# Side-chain swaps in a minibinder against a SmpA/OmlA lipoprotein

The target was the lipoprotein SmpA/OmlA domain-containing protein from Rhodocyclales.

Target sequence, possibly a single domain: MIVVAMFALTACASHGTRFDMADVEAMQPGVTTYDEAVQKLGKPKAQNFAADGSKTVTWIYATALGARGTKIAFDKDGKMVRIMSKVE

Starting minibinder: SDPYEDPDHYFELLRVVLPRLRKAAKGKFRRRIKRLEKRLKKVGKNPKAKEVVARAFSRFMKKNGGKFPSEKVAEEFVEEMMEAVDEAEKVN

Predicted starting complex, target first:
């Protein structure tokens, strides 16, 4: 008997879009754009804008089987500055 | 260095995870998760209390790779978070 089957049926219910942390880690500071990040990671959970036009953007993916998250900084031109946090 | 130094991020993730876990749970376990969700709303209003719970969640994530591979692990997770909430409520 596999308990995984019961959890697997309900694990399809998720918050956020599934993303792999490897895709986050492959992003290039100064090159990767916010629009490209949305294409790879899906719709962000939250954004915080700074006065200079830059922003920090939070992605979360969560199911009954686990969770991960990342927070990424983008400059005023929409170019990635750095990964601020990773949770997995 | 530790890539996650933001208790608010861990706490936010915890609050998103619990509804997903609750919807997969049944019986007494589901009711415990629901109670935990309610208590976390109050914990979230106190920065020091929030940090206590965020640290406990961070320890679980590091120990388990952010996964609940079985109902038993999910139950252990919820118990650890309940204990963290018990401790967090004492900092008020």

All structures and binding outcomes here came from computational prediction, and none was measured.

## Trial 1: P69M

P69M replaced a binder loop proline that had no stable contact with the target. With P69M introduced, the predicted affinity fell, and the starting design remained the incumbent. The variant could not be placed reliably on the target, so its contacts were uncertain. Proline may have stiffened the loop beside binder Phe68, which hydrogen-bonded to target Leu65 through the backbone.

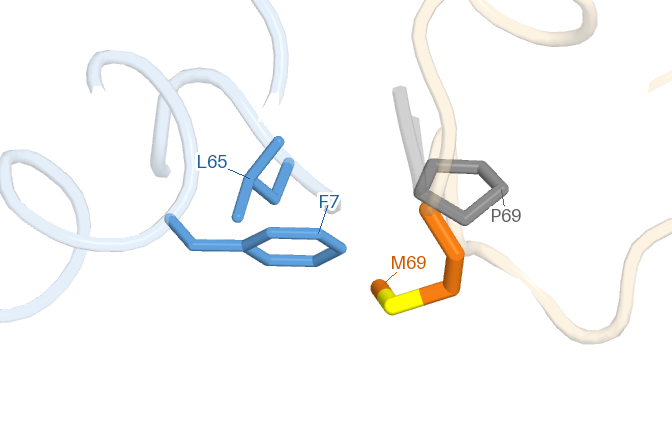
P69M near target Phe7 and Leu65, with the old side chain gray, the new one orange and target residues blue. In every panel, a dashed line is a polar contact in that particular model; only those that persist from model to model count as bonds in the text.

## Trial 2: P3Q

Binder Pro3, in the N-terminal loop, only grazed target Met84. P3Q was predicted to be neutral for binding and was not kept. Gln3 grazed the same residue, while binder Glu71 lost its contact with target Phe7. Neither that contact nor the proline ring seemed to contribute much.

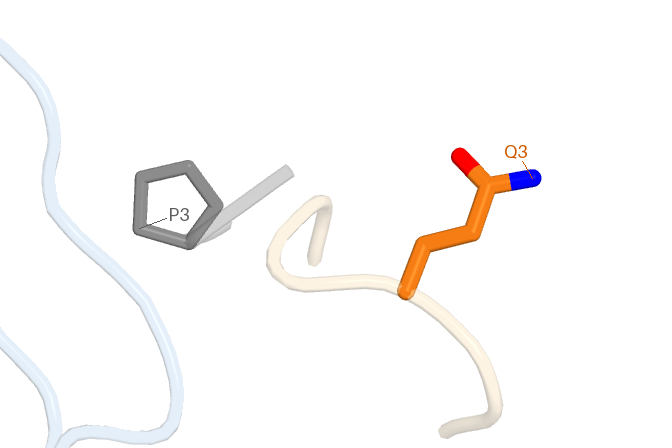
P3Q, with the old binder laid onto the new pose and no target residue close enough to draw.

## Trial 3: R20E

Arg20, in binder helix 1, lay against target Ser14, His15 and Thr63. The R20E variant was a keeper, modelled as binding better, and became the incumbent. Glu20 held those contacts and added target Ala62. A shorter, acidic side chain may have suited the hydroxyls and histidine of this patch, although no specific hydrogen bond or salt bridge appeared.

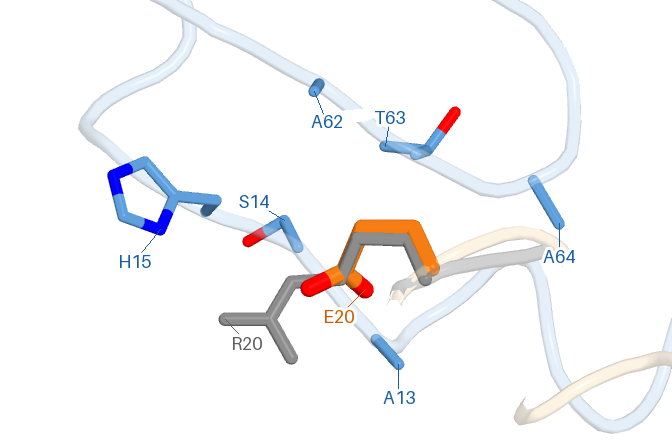
R20E beside target Ser14, His15, Ala62 and Thr63.

## Trial 4: K67F

Lys67, in a binder loop, sat near the like charge of target Arg68. For the K67F variant, the computed strength of binding shrank, and the incumbent stood. Phe67 only brushed target Leu65, Gly66 and Arg68. Any relief of repulsion was probably outweighed by leaving an aromatic ring with little surface to bury against.

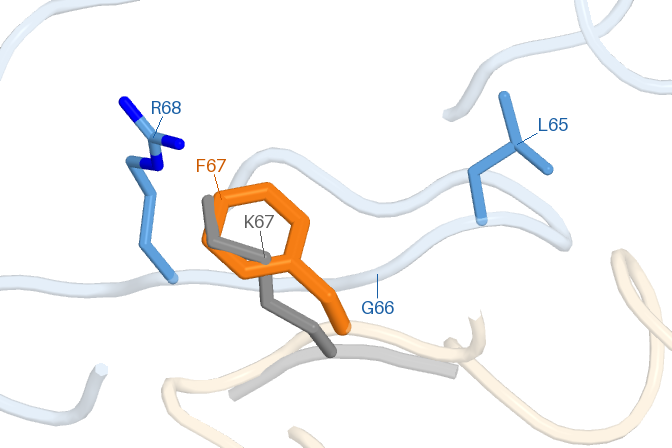
K67F beside target Leu65, Gly66 and Arg68.

## Trial 5: L13M

Leu13, in binder helix 1, rested on the target strands at Ile60, Ala67, Arg68 and Val87. The L13M swap increased the predicted affinity and joined R20E in the incumbent. Met13 kept these partners and also reached target Gly69, while binder Tyr4 lost contact with target Ile83, Ser85 and Lys86. The longer, unbranched methionine plausibly fitted the space above the glycine better.

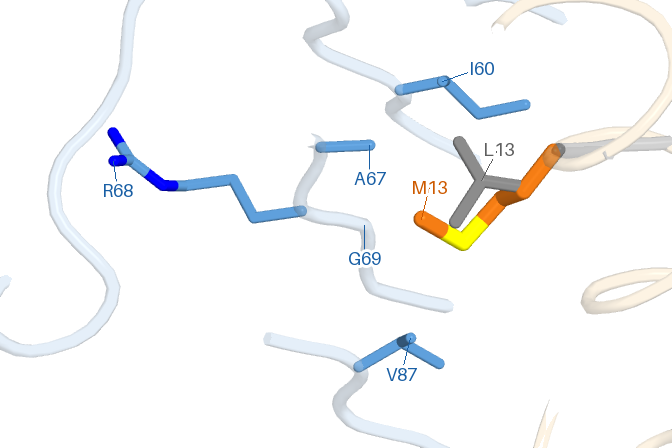
L13M among target Ile60, Ala67, Arg68, Gly69 and Val87.

## Trial 6: S70A

Binder Ser70, the loop residue just before helix 4, made only glancing contact with target Phe7. When S70A was applied, predicted binding went down sharply, and the swap was dropped. Ala70 made the same light contact, so the interface did not explain the loss. Serine often caps the start of a helix with its hydroxyl, and losing such a cap may have loosened this region.

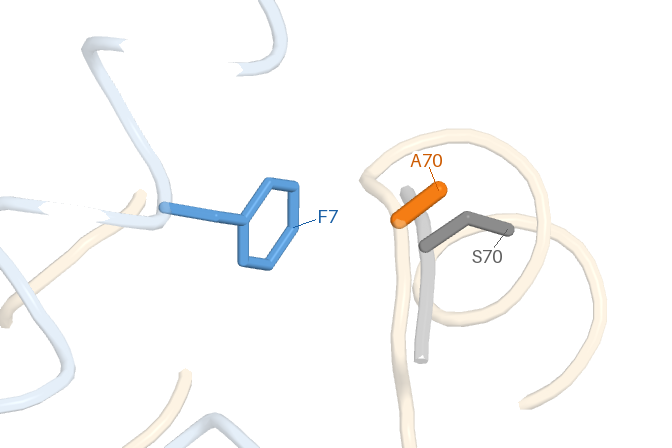
S70A near target Phe7.

## Trial 7: E20L

Binder Glu20 contacted target Ser14, His15, Ala62 and Thr63. With E20L introduced, the modelled affinity fell, so glutamate stayed. Leu20 picked up target Ala13 but let go of His15. A purely hydrophobic side chain seemed a poorer partner for this partly polar patch.

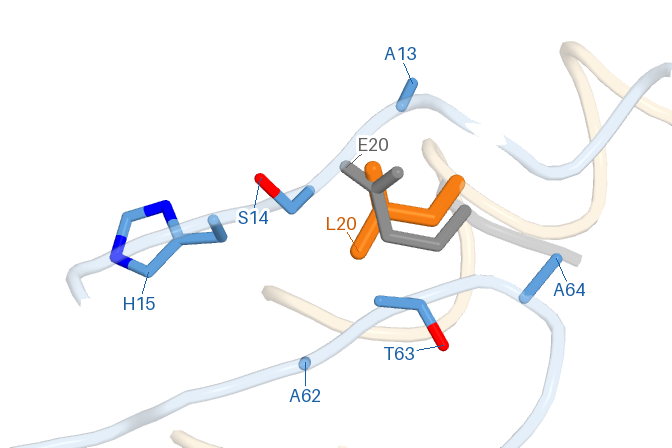
E20L beside target Ala13, Ser14, His15, Ala62 and Thr63.

## Trial 8: K26R

Lys26, in the loop after binder helix 1, leaned on target Met6. K26R was predicted to be neutral, leaving the incumbent unchanged. Arg26 kept the positive charge but had no lasting target contact, which suggested that touching Met6 was worth little.

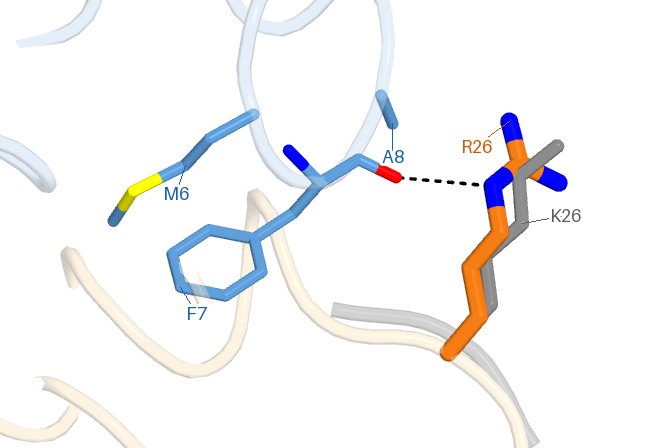
K26R near target Met6, Phe7 and Ala8.

## Trial 9: E20F

E20F put an aromatic ring where binder Glu20 met target Ser14, His15, Ala62 and Thr63. The variant was one to drop, predicted to bind far worse. Phe20 gained target Ala13 and Ala64 and lost Ala62, while binder His9 gained contact with target Lys71 and a hydrogen bond to Ser85. Target His15 stayed in contact, so losing it could not explain both hydrophobic swaps. More likely the site preferred a compact polar group, and the ring added unwelcome bulk.

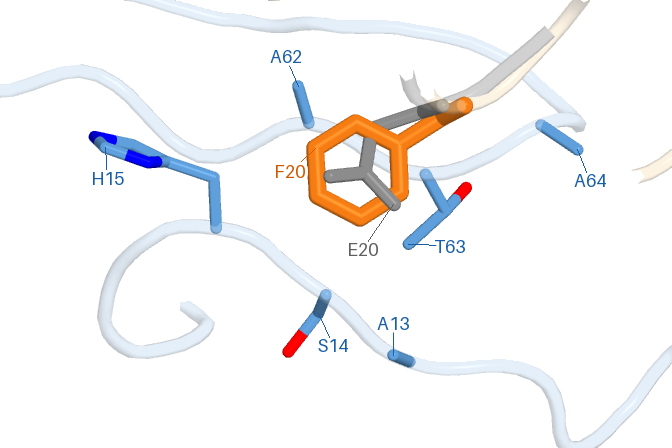
E20F beside target Ala13, Ser14, His15, Ala62, Thr63 and Ala64.

## Trial 10: S70W

S70W greatly enlarged binder Ser70, which had only skimmed target Phe7. For this variant, the predicted strength of binding shrank greatly, and serine was retained. Trp70 lay against target Ala64 and Leu65 and hydrogen-bonded to the Ala64 backbone, and binder His9 gained a hydrogen bond to target Ser85. However, binder Leu21 lost target Ala64, and binder Glu71 lost target Phe7. Crowding may have contributed, but since alanine also fared badly, the missing serine hydroxyl was the simpler explanation.

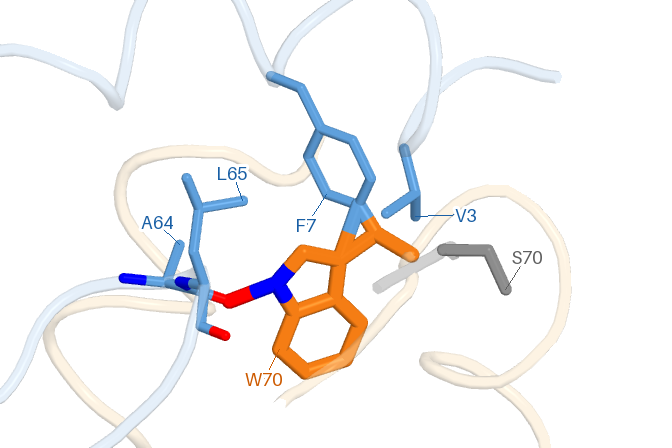
S70W near target Val3, Phe7, Ala64 and Leu65.

## Trial 11: G66Q

Gly66, in a binder loop, shared a backbone hydrogen bond with target Ala67. The G66Q swap strongly decreased the computed affinity and was discarded. Gln66 kept that bond, touched target Val87 and Glu88, and hydrogen-bonded to the Glu88 backbone. These additions did not account for the loss. The loop may have needed backbone angles that glycine adopts easily and glutamine only under strain.

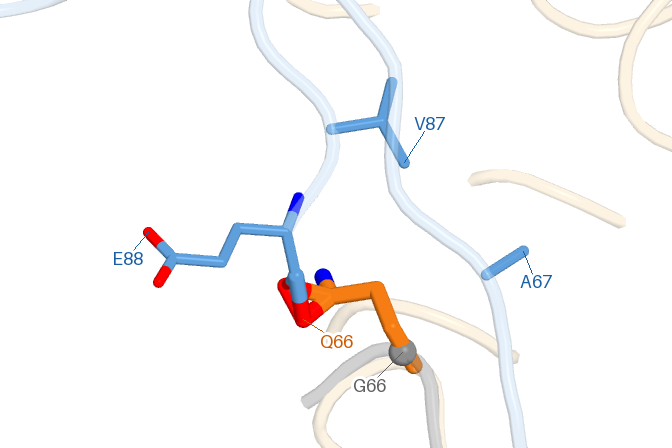
G66Q beside target Ala67, Val87 and Glu88.

## Trial 12: Y10N

Tyr10, in binder helix 1, rested against target Val87. When Y10N was applied, predicted binding went up, and the swap entered the incumbent. Asn10 scarcely reached Val87, but binder Tyr4 regained target Ile83, Ser85 and Lys86. Removing the large ring may have let the binder's N-terminal loop settle along that strand.

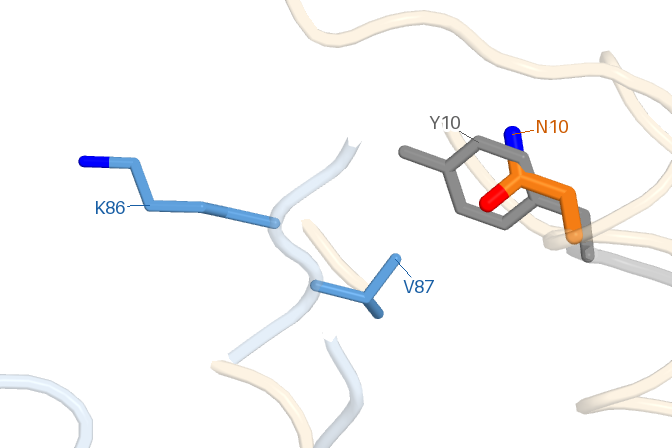
Y10N near target Lys86 and Val87.

## Trial 13: E12Q

Glu12, in binder helix 1, touched target Lys45 and Ile60. With E12Q introduced, the predicted affinity held steady, and the swap was not carried forward. Gln12 kept Ile60 and lost Lys45, implying that an opposite charge near that lysine added little.

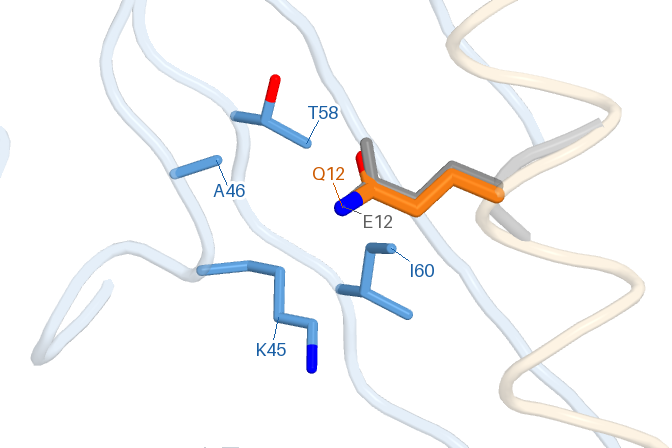
E12Q near target Lys45, Ala46, Thr58 and Ile60.

## Trial 14: E5F

Glu5, in the binder's N-terminal loop, had no consistent target contact. E5F was predicted to be beneficial for binding and was added to the incumbent. Phe5 itself only brushed target Met84. Nearby, binder Tyr4 gained a backbone hydrogen bond with target Lys86, binder Asp6 settled against target Lys71, and binder His9 hydrogen-bonded to the backbone of target Trp59. The benefit looked indirect, perhaps because phenylalanine favored an extended backbone that could pair with the target strand.

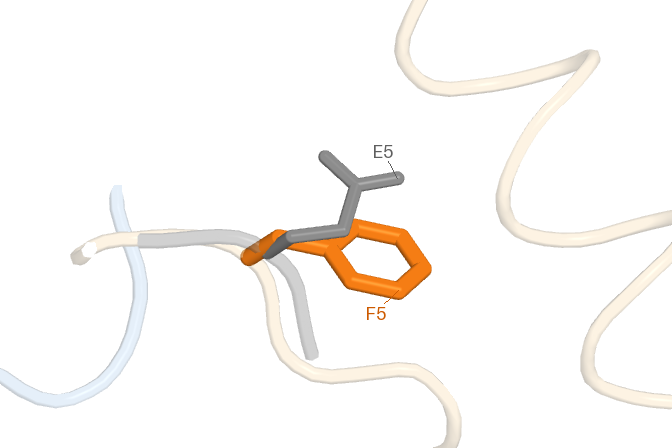
E5F, with no target residue close enough to draw.

## Trial 15: V16I

Val16, in binder helix 1, sat against target His15 and Ile60. The V16I variant brought no gain and no loss in predicted binding, so valine stayed. Ile16 held those contacts and extended to target Lys45. The site apparently had room for another methyl group without rewarding it.

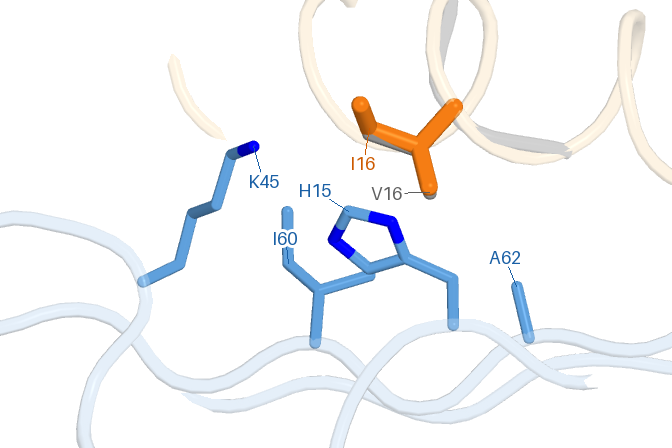
V16I among target His15, Lys45, Ile60 and Ala62.

## Trial 16: Y4E

Binder loop residue Tyr4 lay along target Ile83, Ser85 and Lys86, with a backbone hydrogen bond to Lys86. For the Y4E variant, the modelled strength of binding persisted, and the incumbent stood. Glu4 lost Ser85 but kept the rest and formed a salt bridge with Lys86. The backbone of binder Pro3 also hydrogen-bonded to target Arg82, and binder Phe5 paired its backbone with target Met84. These polar gains may have offset the loss of the ring.

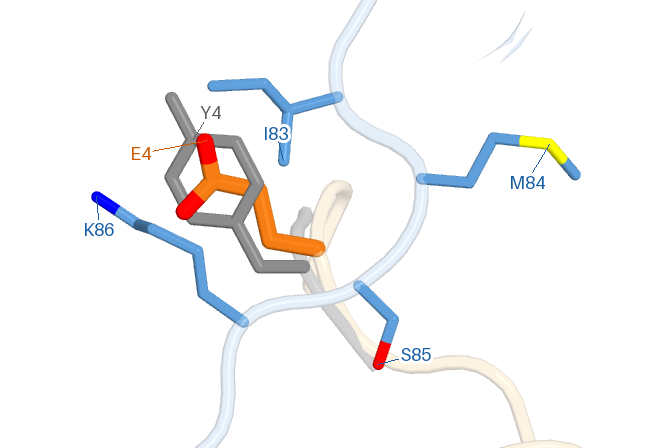
Y4E beside target Ile83, Met84, Ser85 and Lys86.

## Trial 17: K26F

K26F replaced binder Lys26, the loop residue touching target Met6. The swap did not appreciably alter the predicted affinity and was not kept. Phe26 also touched Met6. With lysine, arginine and phenylalanine performing alike, this position appeared peripheral.

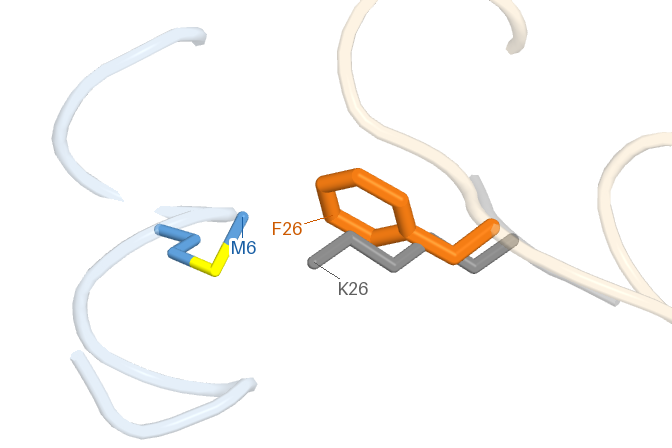
K26F beside target Met6.

## Trial 18: F68Y

Binder loop residue Phe68 covered target Leu65 and Gly66 and shared a backbone hydrogen bond with Leu65. When F68Y was applied, predicted binding stayed flat, and phenylalanine remained. Tyr68 kept those interactions, reached target Ala64 and hydrogen-bonded to the backbone of target Thr63, while binder Glu12 lost target Ile60. The new bond may only have repaid the cost of taking the hydroxyl out of water.

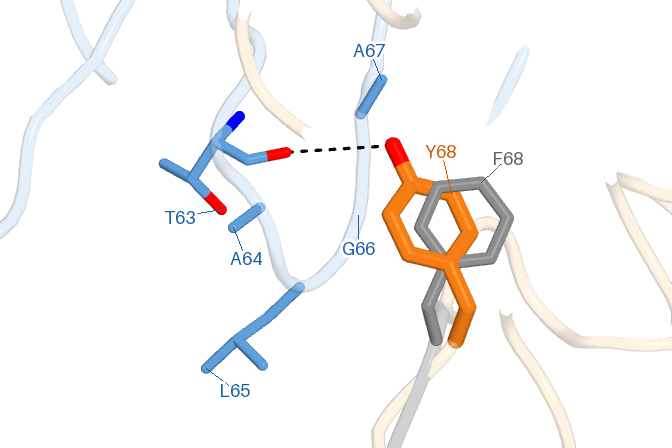
F68Y beside target Thr63, Ala64, Leu65 and Gly66.

## The final design and what the target wants

The best design was the incumbent from trial 14, carrying E5F+Y10N+L13M+R20E. It was predicted to bind far better than the start, and its interface was modelled with confidence.

Final sequence: SDPYFDPDHNFEMLRVVLPELRKAAKGKFRRRIKRLEKRLKKVGKNPKAKEVVARAFSRFMKKNGGKFPSEKVAEEFVEEMMEAVDEAEKVN

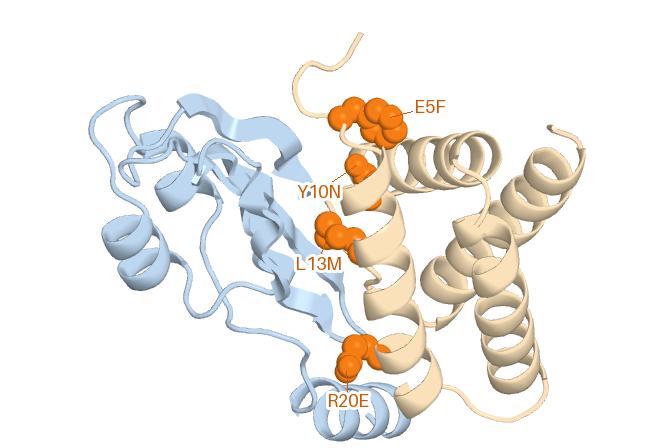
The whole final complex, with the target pale blue, the binder pale orange and side chains that differ from the start as orange spheres.

The predictions favored a helix laid across the target's strands. Binder His9, never swapped, made hydrogen bonds to target Trp59, Thr70 and Ser85. Binder position 13 did better with flexible methionine than with leucine over target Ile60, Gly69 and Val87. At binder position 20, facing target Ser14, His15 and Thr63, glutamate was favored over arginine, leucine and phenylalanine. Binder position 16 accepted valine or isoleucine, and position 12 did not need its charge.

Binder loops added backbone hydrogen bonds, from Tyr4 to target Lys86, from Gly66 to target Ala67 and from Phe68 to target Leu65. On the binder, the predictions favored phenylalanine at 5 and the smaller asparagine at 10, apparently because they helped seat the N-terminal loop. Position 4 accepted tyrosine or glutamate, position 68 took either aromatic residue tried, and position 26 was permissive.

The swaps to avoid, by these predictions, were hydrophobic residues at binder positions 20 and 67 and replacements of binder Gly66, Pro69 or Ser70, which probably shaped their loop. Several such variants gained contacts yet were predicted to bind far worse, so suitable chemistry and loop geometry seemed to matter more than added contact.